# Side-chain substitutions in a minibinder against a family 2 glycosyl transferase

The target is a family 2 glycosyl transferase from Hyphomicrobiales, possibly a single domain of it: MITVLLSAPEDAQHLARSLTALVPAAVEGLVRDAYVVGSPNEEIEAVADAAGAELIGREALTETIASSRGEWLLLMEGGARPLDGWMTAVREWMEEPGSGAASFTLAGKSKKLFGFLEREEPLRRGVLLRKADMAAAGATDDLRSLARGQSTKRLSARMAPPA

The starting design is a minibinder of 64 residues: EPPPKTFAGKFNARLKKALGVEELPDNPAFKAAGAEWWEEHLMELIRRLRRRAAGDPPNPDDAD

The site comprises helical stretches of the target, roughly A12 to E28 and E43 to A51, with adjoining loops and a strand bearing D33 and A34. It is rich in alanine and valine, but also includes the acidic D11, E28 and E43. The binder's first helix lies against the region around target A26 and G52, while its second runs from target E28 toward E43.

All structures and outcomes described here are computational predictions, not measurements. Each mutant is made from and compared with the baseline, the best design up to that point.

## 1. I46A

It seems that I46A, placed in the starting design, is highly unfavorable to predicted binding. Binder I46, in the second helix, rests against target A12, Q13 and V47, bridging the helices of the site. Alanine probably cannot fill that space, although the mutant cannot be positioned reliably enough to inspect its contacts. The starting design remains the baseline.

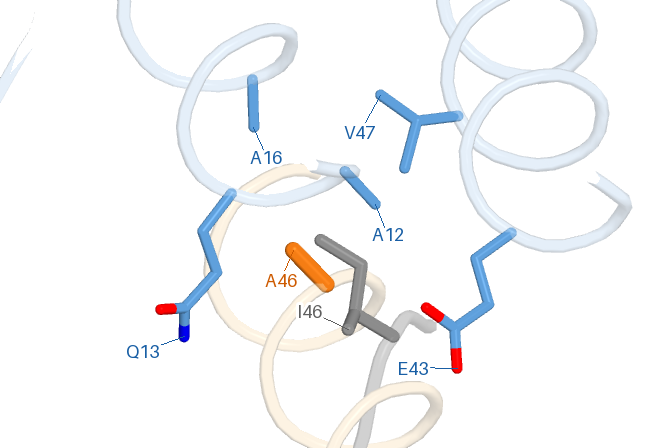
I46A beside target A12, Q13, A16, E43 and V47, with the old side chain in gray, the new one in orange and target residues in blue. Only one of the repeated predictions is pictured each time, with dashes for its possible hydrogen bonds; the text counts only contacts that most of the models share.

## 2. I46Q

For the I46Q mutant, predicted binding deteriorates sharply. Again, no trustworthy bound arrangement emerges. Glutamine offers more bulk than alanine, but it is polar and lacks isoleucine's branched hydrocarbon shape. Together, these mutants suggest that the patch around target A12 and V47 needs both volume and nonpolar character. I46 is retained.

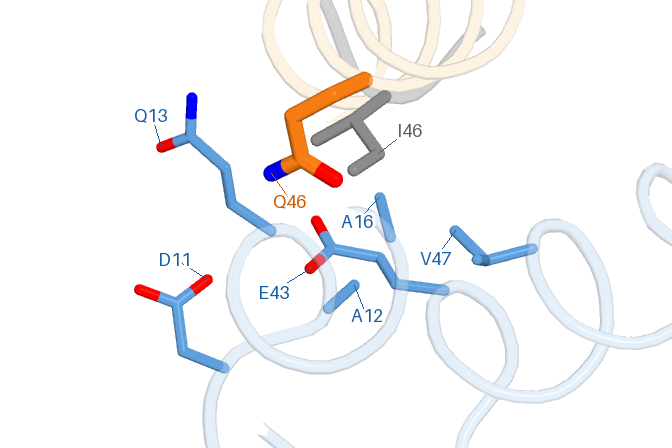
I46Q among target D11, A12, Q13, A16, E43 and V47.

## 3. N12K

The modelled complex bearing N12K is likely no tighter or looser than the baseline's. Binder N12, in the first helix, only grazes target A26 and V27. Lysine lies against V27, and binder W38 gains contact with target A50. These additions bring no evident advantage, and the substitution is not carried forward.

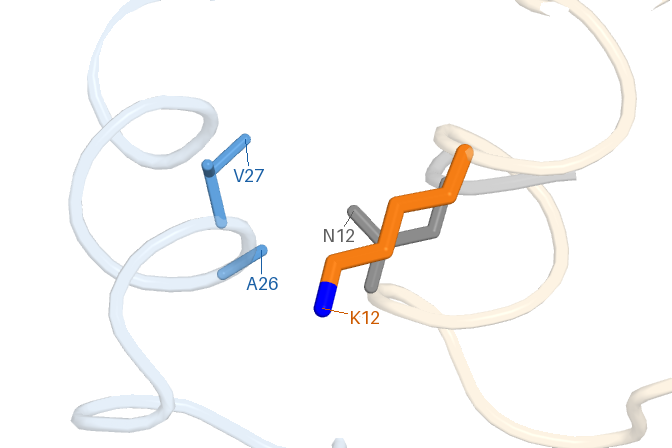
N12K next to target A26 and V27.

## 4. R50A

Predicted binding by the R50A mutant trails that of the baseline. Binder R50, late in the second helix, forms salt bridges with target D11 and E43 and also leans against E43. Alanine has neither the charge nor the reach to do this, which plausibly explains the decline, though the mutant's placement is uncertain. R50 stays.

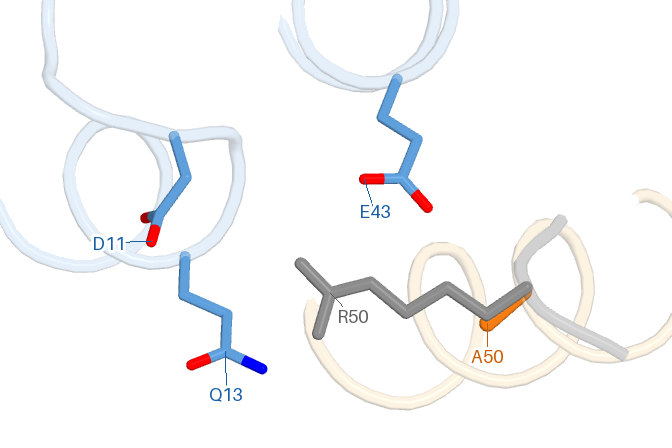
R50A with target D11, Q13 and E43.

## 5. A35H

With A35H in place, the binder is predicted to match the baseline. Binder A35, in the second helix, touches target V23, and histidine extends this contact to P24. Elsewhere, binder K10 gains a hydrogen bond to the target D49 backbone and binder W38 packs more widely, but binder T6 and F7 lose target D33, and binder A8 loses its backbone hydrogen bond with target R32. Gains and losses may cancel, and A35 is kept.

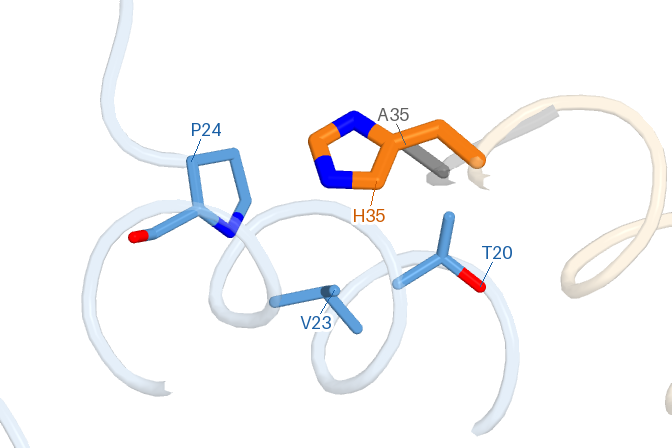
A35H near target T20, V23 and P24.

## 6. W38M

Placed in the baseline, W38M appears favorable to predicted binding. At this second-helix position, methionine meets target V23 and A51 just as tryptophan does. Binder K31 gains contact with target P24, while binder F7 loses target L19. A slender, flexible side chain may fit these small residues more easily than a rigid indole, although the contacts alone do not establish this. The mutant becomes the baseline.

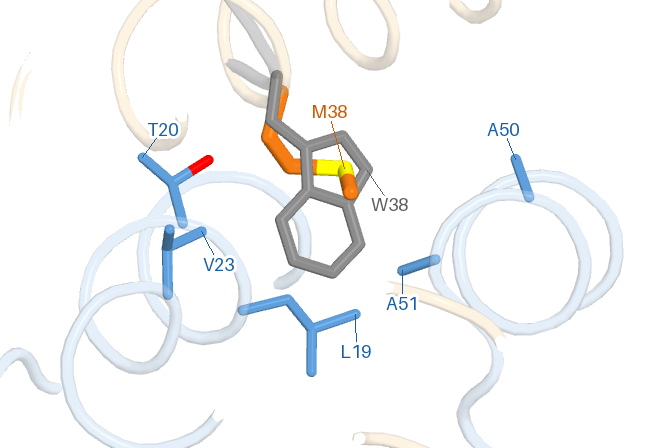
W38M among target L19, T20, V23, A50 and A51.

## 7. E44R

For the E44R mutant, binding is predicted to improve. Neither glutamate nor arginine at this second-helix position makes a persistent contact with the target, and the only gain is elsewhere, between binder L24 and target V27. Local contacts therefore do not explain the result. The charge reversal may suit the acidic residues of the site at longer range, or alter the stability of the binder's helix. E44R joins W38M in the baseline.

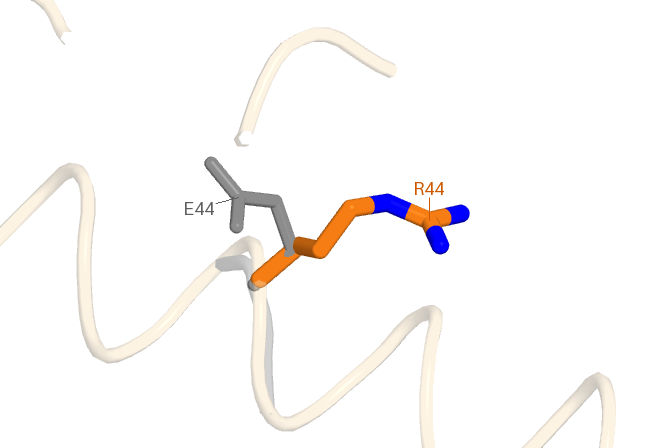
E44R, with no target residue near enough to be drawn.

## 8. L45F

The modelled complex bearing L45F is likely much looser than the baseline's. Binder L45, in the second helix, sits against target A46. Phenylalanine reaches target A50 as well, but binder L49 loses its contact with target E43. The ring may hold the helix away from this alanine-rich surface. A close approach of like charges, binder D26 and target E28, also disappears without rescuing the mutant. L45 is retained.

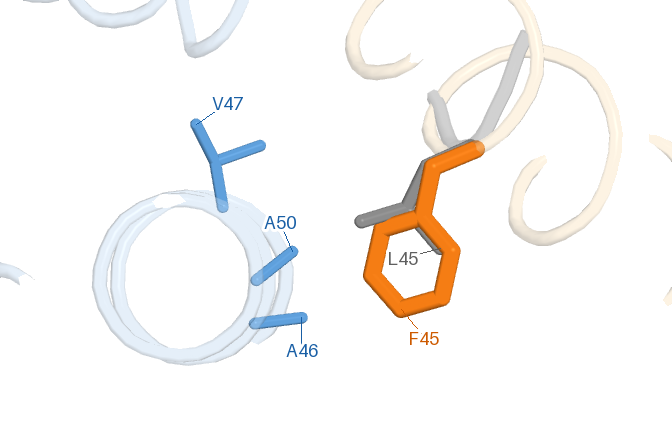
L45F against target A46, V47 and A50.

## 9. L24D

Computed binding by the L24D mutant resembles that of the baseline. Binder L24, in the loop between the helices, rests on target V27, which aspartate scarcely reaches. Binder P25 and F30 take up contact with that valine, perhaps compensating. Binder D26 no longer lies close to target E28, and a backbone hydrogen bond between binder E39 and target T20 is lost. The baseline is unchanged.

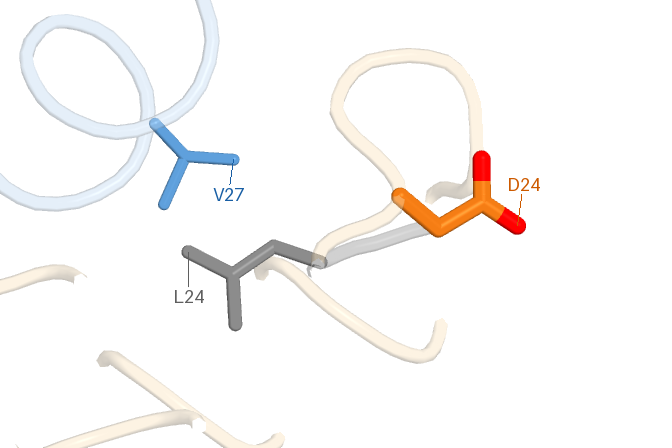
L24D beside target V27.

## 10. F11V

With F11V in place, the binder is predicted to outperform the baseline by a wide margin. In the baseline, F11 of the binder's first helix contacts target V23 and A26, and valine keeps the same partners. The contacts thus leave the gain unexplained. One inference is that a compact nonpolar side chain lets the helix settle more comfortably than an aromatic ring does. F11V is carried forward with W38M and E44R.

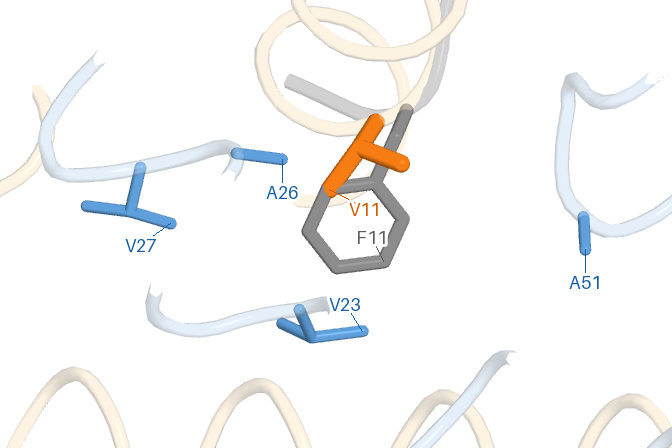
F11V with target V23, A26, V27 and A51.

## 11. L15F

It seems that L15F, placed in the new baseline, is unfavorable to predicted binding. Binder L15, a helical turn beyond V11, only brushes target V23 and V27, whereas phenylalanine presses against both. However, binder V11 loses target V23, binder F7 loses target A53, and binder R14 loses its hydrogen bond to the target D49 backbone. The ring appears to make its contacts at the expense of the rest of the helix. L15 stays.

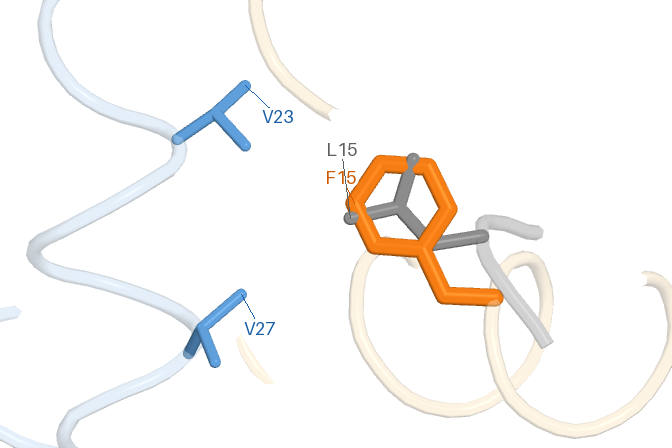
L15F facing target V23 and V27.

## 12. L24D in the V11 background

For L24D, now combined with F11V, predicted binding persists essentially unchanged. As before, aspartate largely gives up contact with target V27, while binder P25 and F30 acquire it. The repetition suggests that nearby residues can cover this nonpolar spot in leucine's absence. The substitution is not adopted.

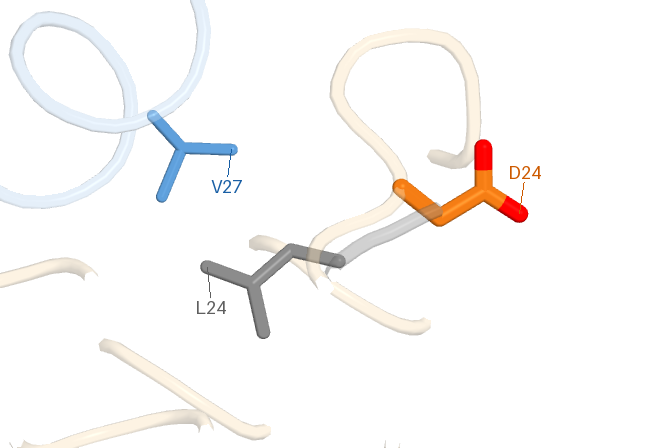
L24D and the neighboring target V27.

## 13. M38W

The modelled complex bearing the reversion M38W is likely looser than the baseline's. Tryptophan keeps target V23 and A51 and adds T20. Binder F7 trades target A51 and A53 for L19 and a backbone hydrogen bond with G52, binder P3 reaches target R32, and binder R14 loses its bond to target D49. The indole may shift the first helix into a poorer fit. Methionine, preferred with either F11 or V11 in the binder, is retained.

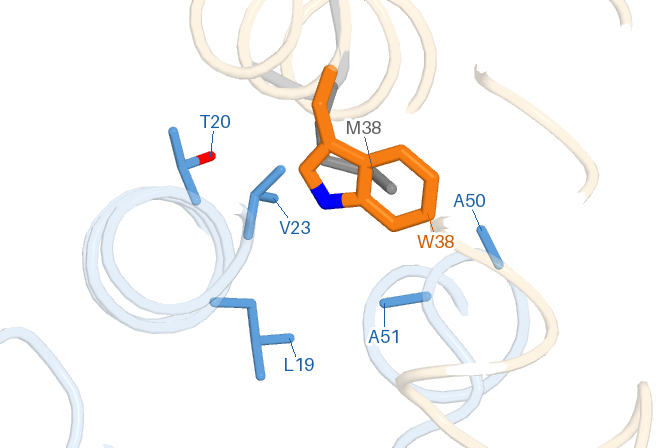
M38W among target L19, T20, V23, A50 and A51.

## 14. E39K

Predicted binding by the E39K mutant is similar to that of the baseline. At this second-helix position, both residues lie against target T20 and make a backbone hydrogen bond to it, while binder M43 loses target R17 in the mutant. The interaction with T20 apparently depends little on side-chain charge. E39 is kept.

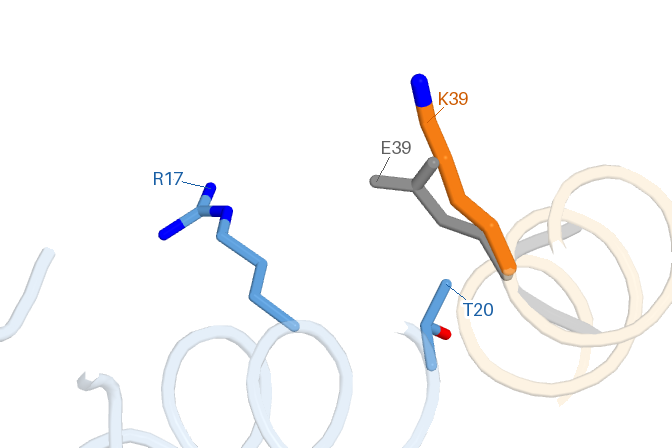
E39K near target R17 and T20.

## 15. D56L

With D56L in place, the binder is expected to match the baseline. Position 56 lies in the binder's C-terminal loop, where neither aspartate nor leucine engages the target consistently. The added nonpolar surface presumably finds no partner, and the baseline stands.

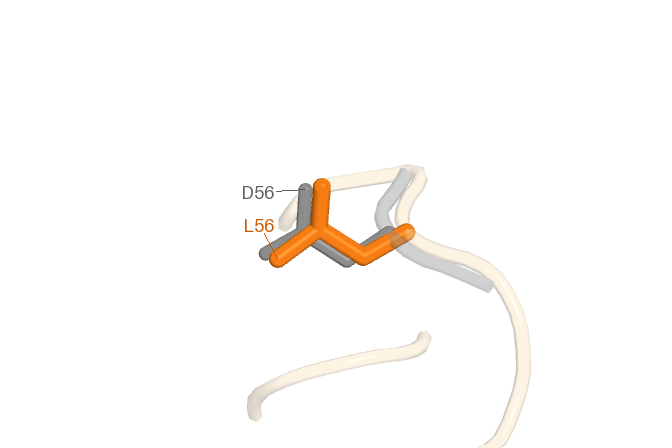
D56L, with no target residue close enough to appear.

## 16. M43Y

Placed in the baseline, M43Y seems inconsequential for predicted binding. Binder M43, in the second helix, lies along target Q13 and R17. Tyrosine contacts target Q13 and A16 and forms a hydrogen bond with R17. Such a bond may yield little when both partners could otherwise bond to water. M43 remains.

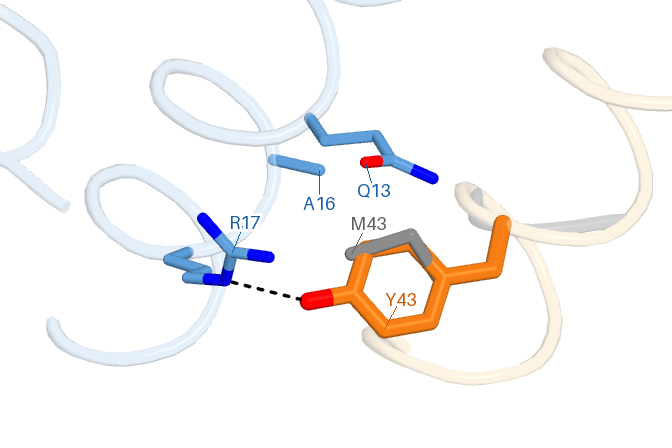
M43Y with target Q13, A16 and R17.

## 17. E39W

For the E39W mutant, binding is predicted to stay about the same. Binder E39 engages target T20, whereas tryptophan spreads across target Q13, A16, R17 and T20. The backbone hydrogen bond to T20 disappears, as does the contact between binder M43 and target R17, so the broader packing may merely replace existing interactions. The substitution is not carried forward.

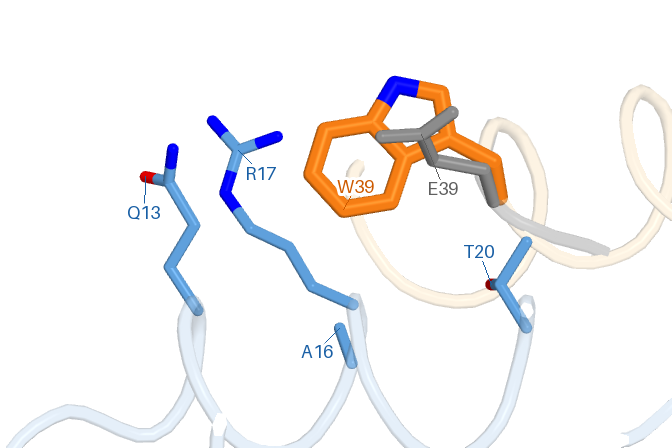
E39W beside target Q13, A16, R17 and T20.

## The resulting design and the preferences of the site

The best design overall carries F11V, W38M and E44R, and is predicted to bind far better than the start: EPPPKTFAGKVNARLKKALGVEELPDNPAFKAAGAEWMEEHLMRLIRRLRRRAAGDPPNPDDAD

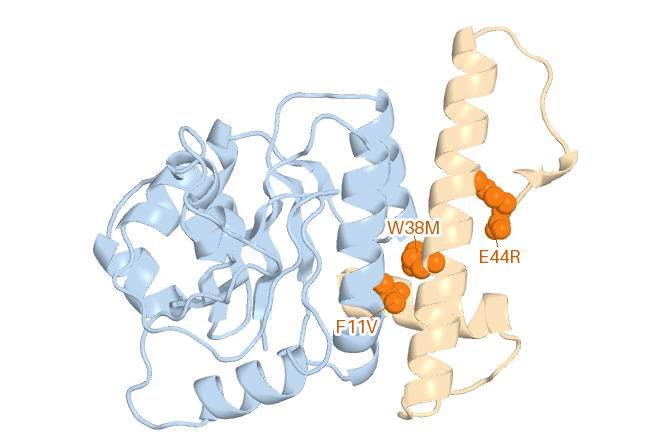
The final complex, with the target in pale blue, the binder in pale orange and the side chains introduced by F11V, W38M and E44R as orange spheres.

In the modelled complex, binder F7 anchors the first helix among target L22, A26, V31, A34 and A51. Binder F7 and A8 form backbone hydrogen bonds with target R32, and binder R14 bonds to the backbone of target D49 and A50. In the second helix, binder K31 forms a salt bridge with target E28, and binder L42 covers target A16, V47, A50 and A51. These binder positions are not varied, so their importance is inferred from structure alone.

Among the binder positions that are varied, the predictions favor nonpolar side chains of moderate size against the target's alanines and valines: valine at 11, methionine at 38, leucine at 15 and 45, and isoleucine at 46. They also favor arginine at 50, facing target D11 and E43, and arginine over glutamate at 44, despite its lack of steady contact. Binder positions 12, 24, 35, 39, 43 and 56 tolerate the substitutions tried without benefiting from them.

The predictions argue against a small or polar residue at binder position 46, against removing the salt bridges at 50, and against bulky aromatic rings at 11, 15, 38 and 45. On this surface of small side chains, they favor a residue that fits without disturbing its neighbors over a larger one that touches more of the target.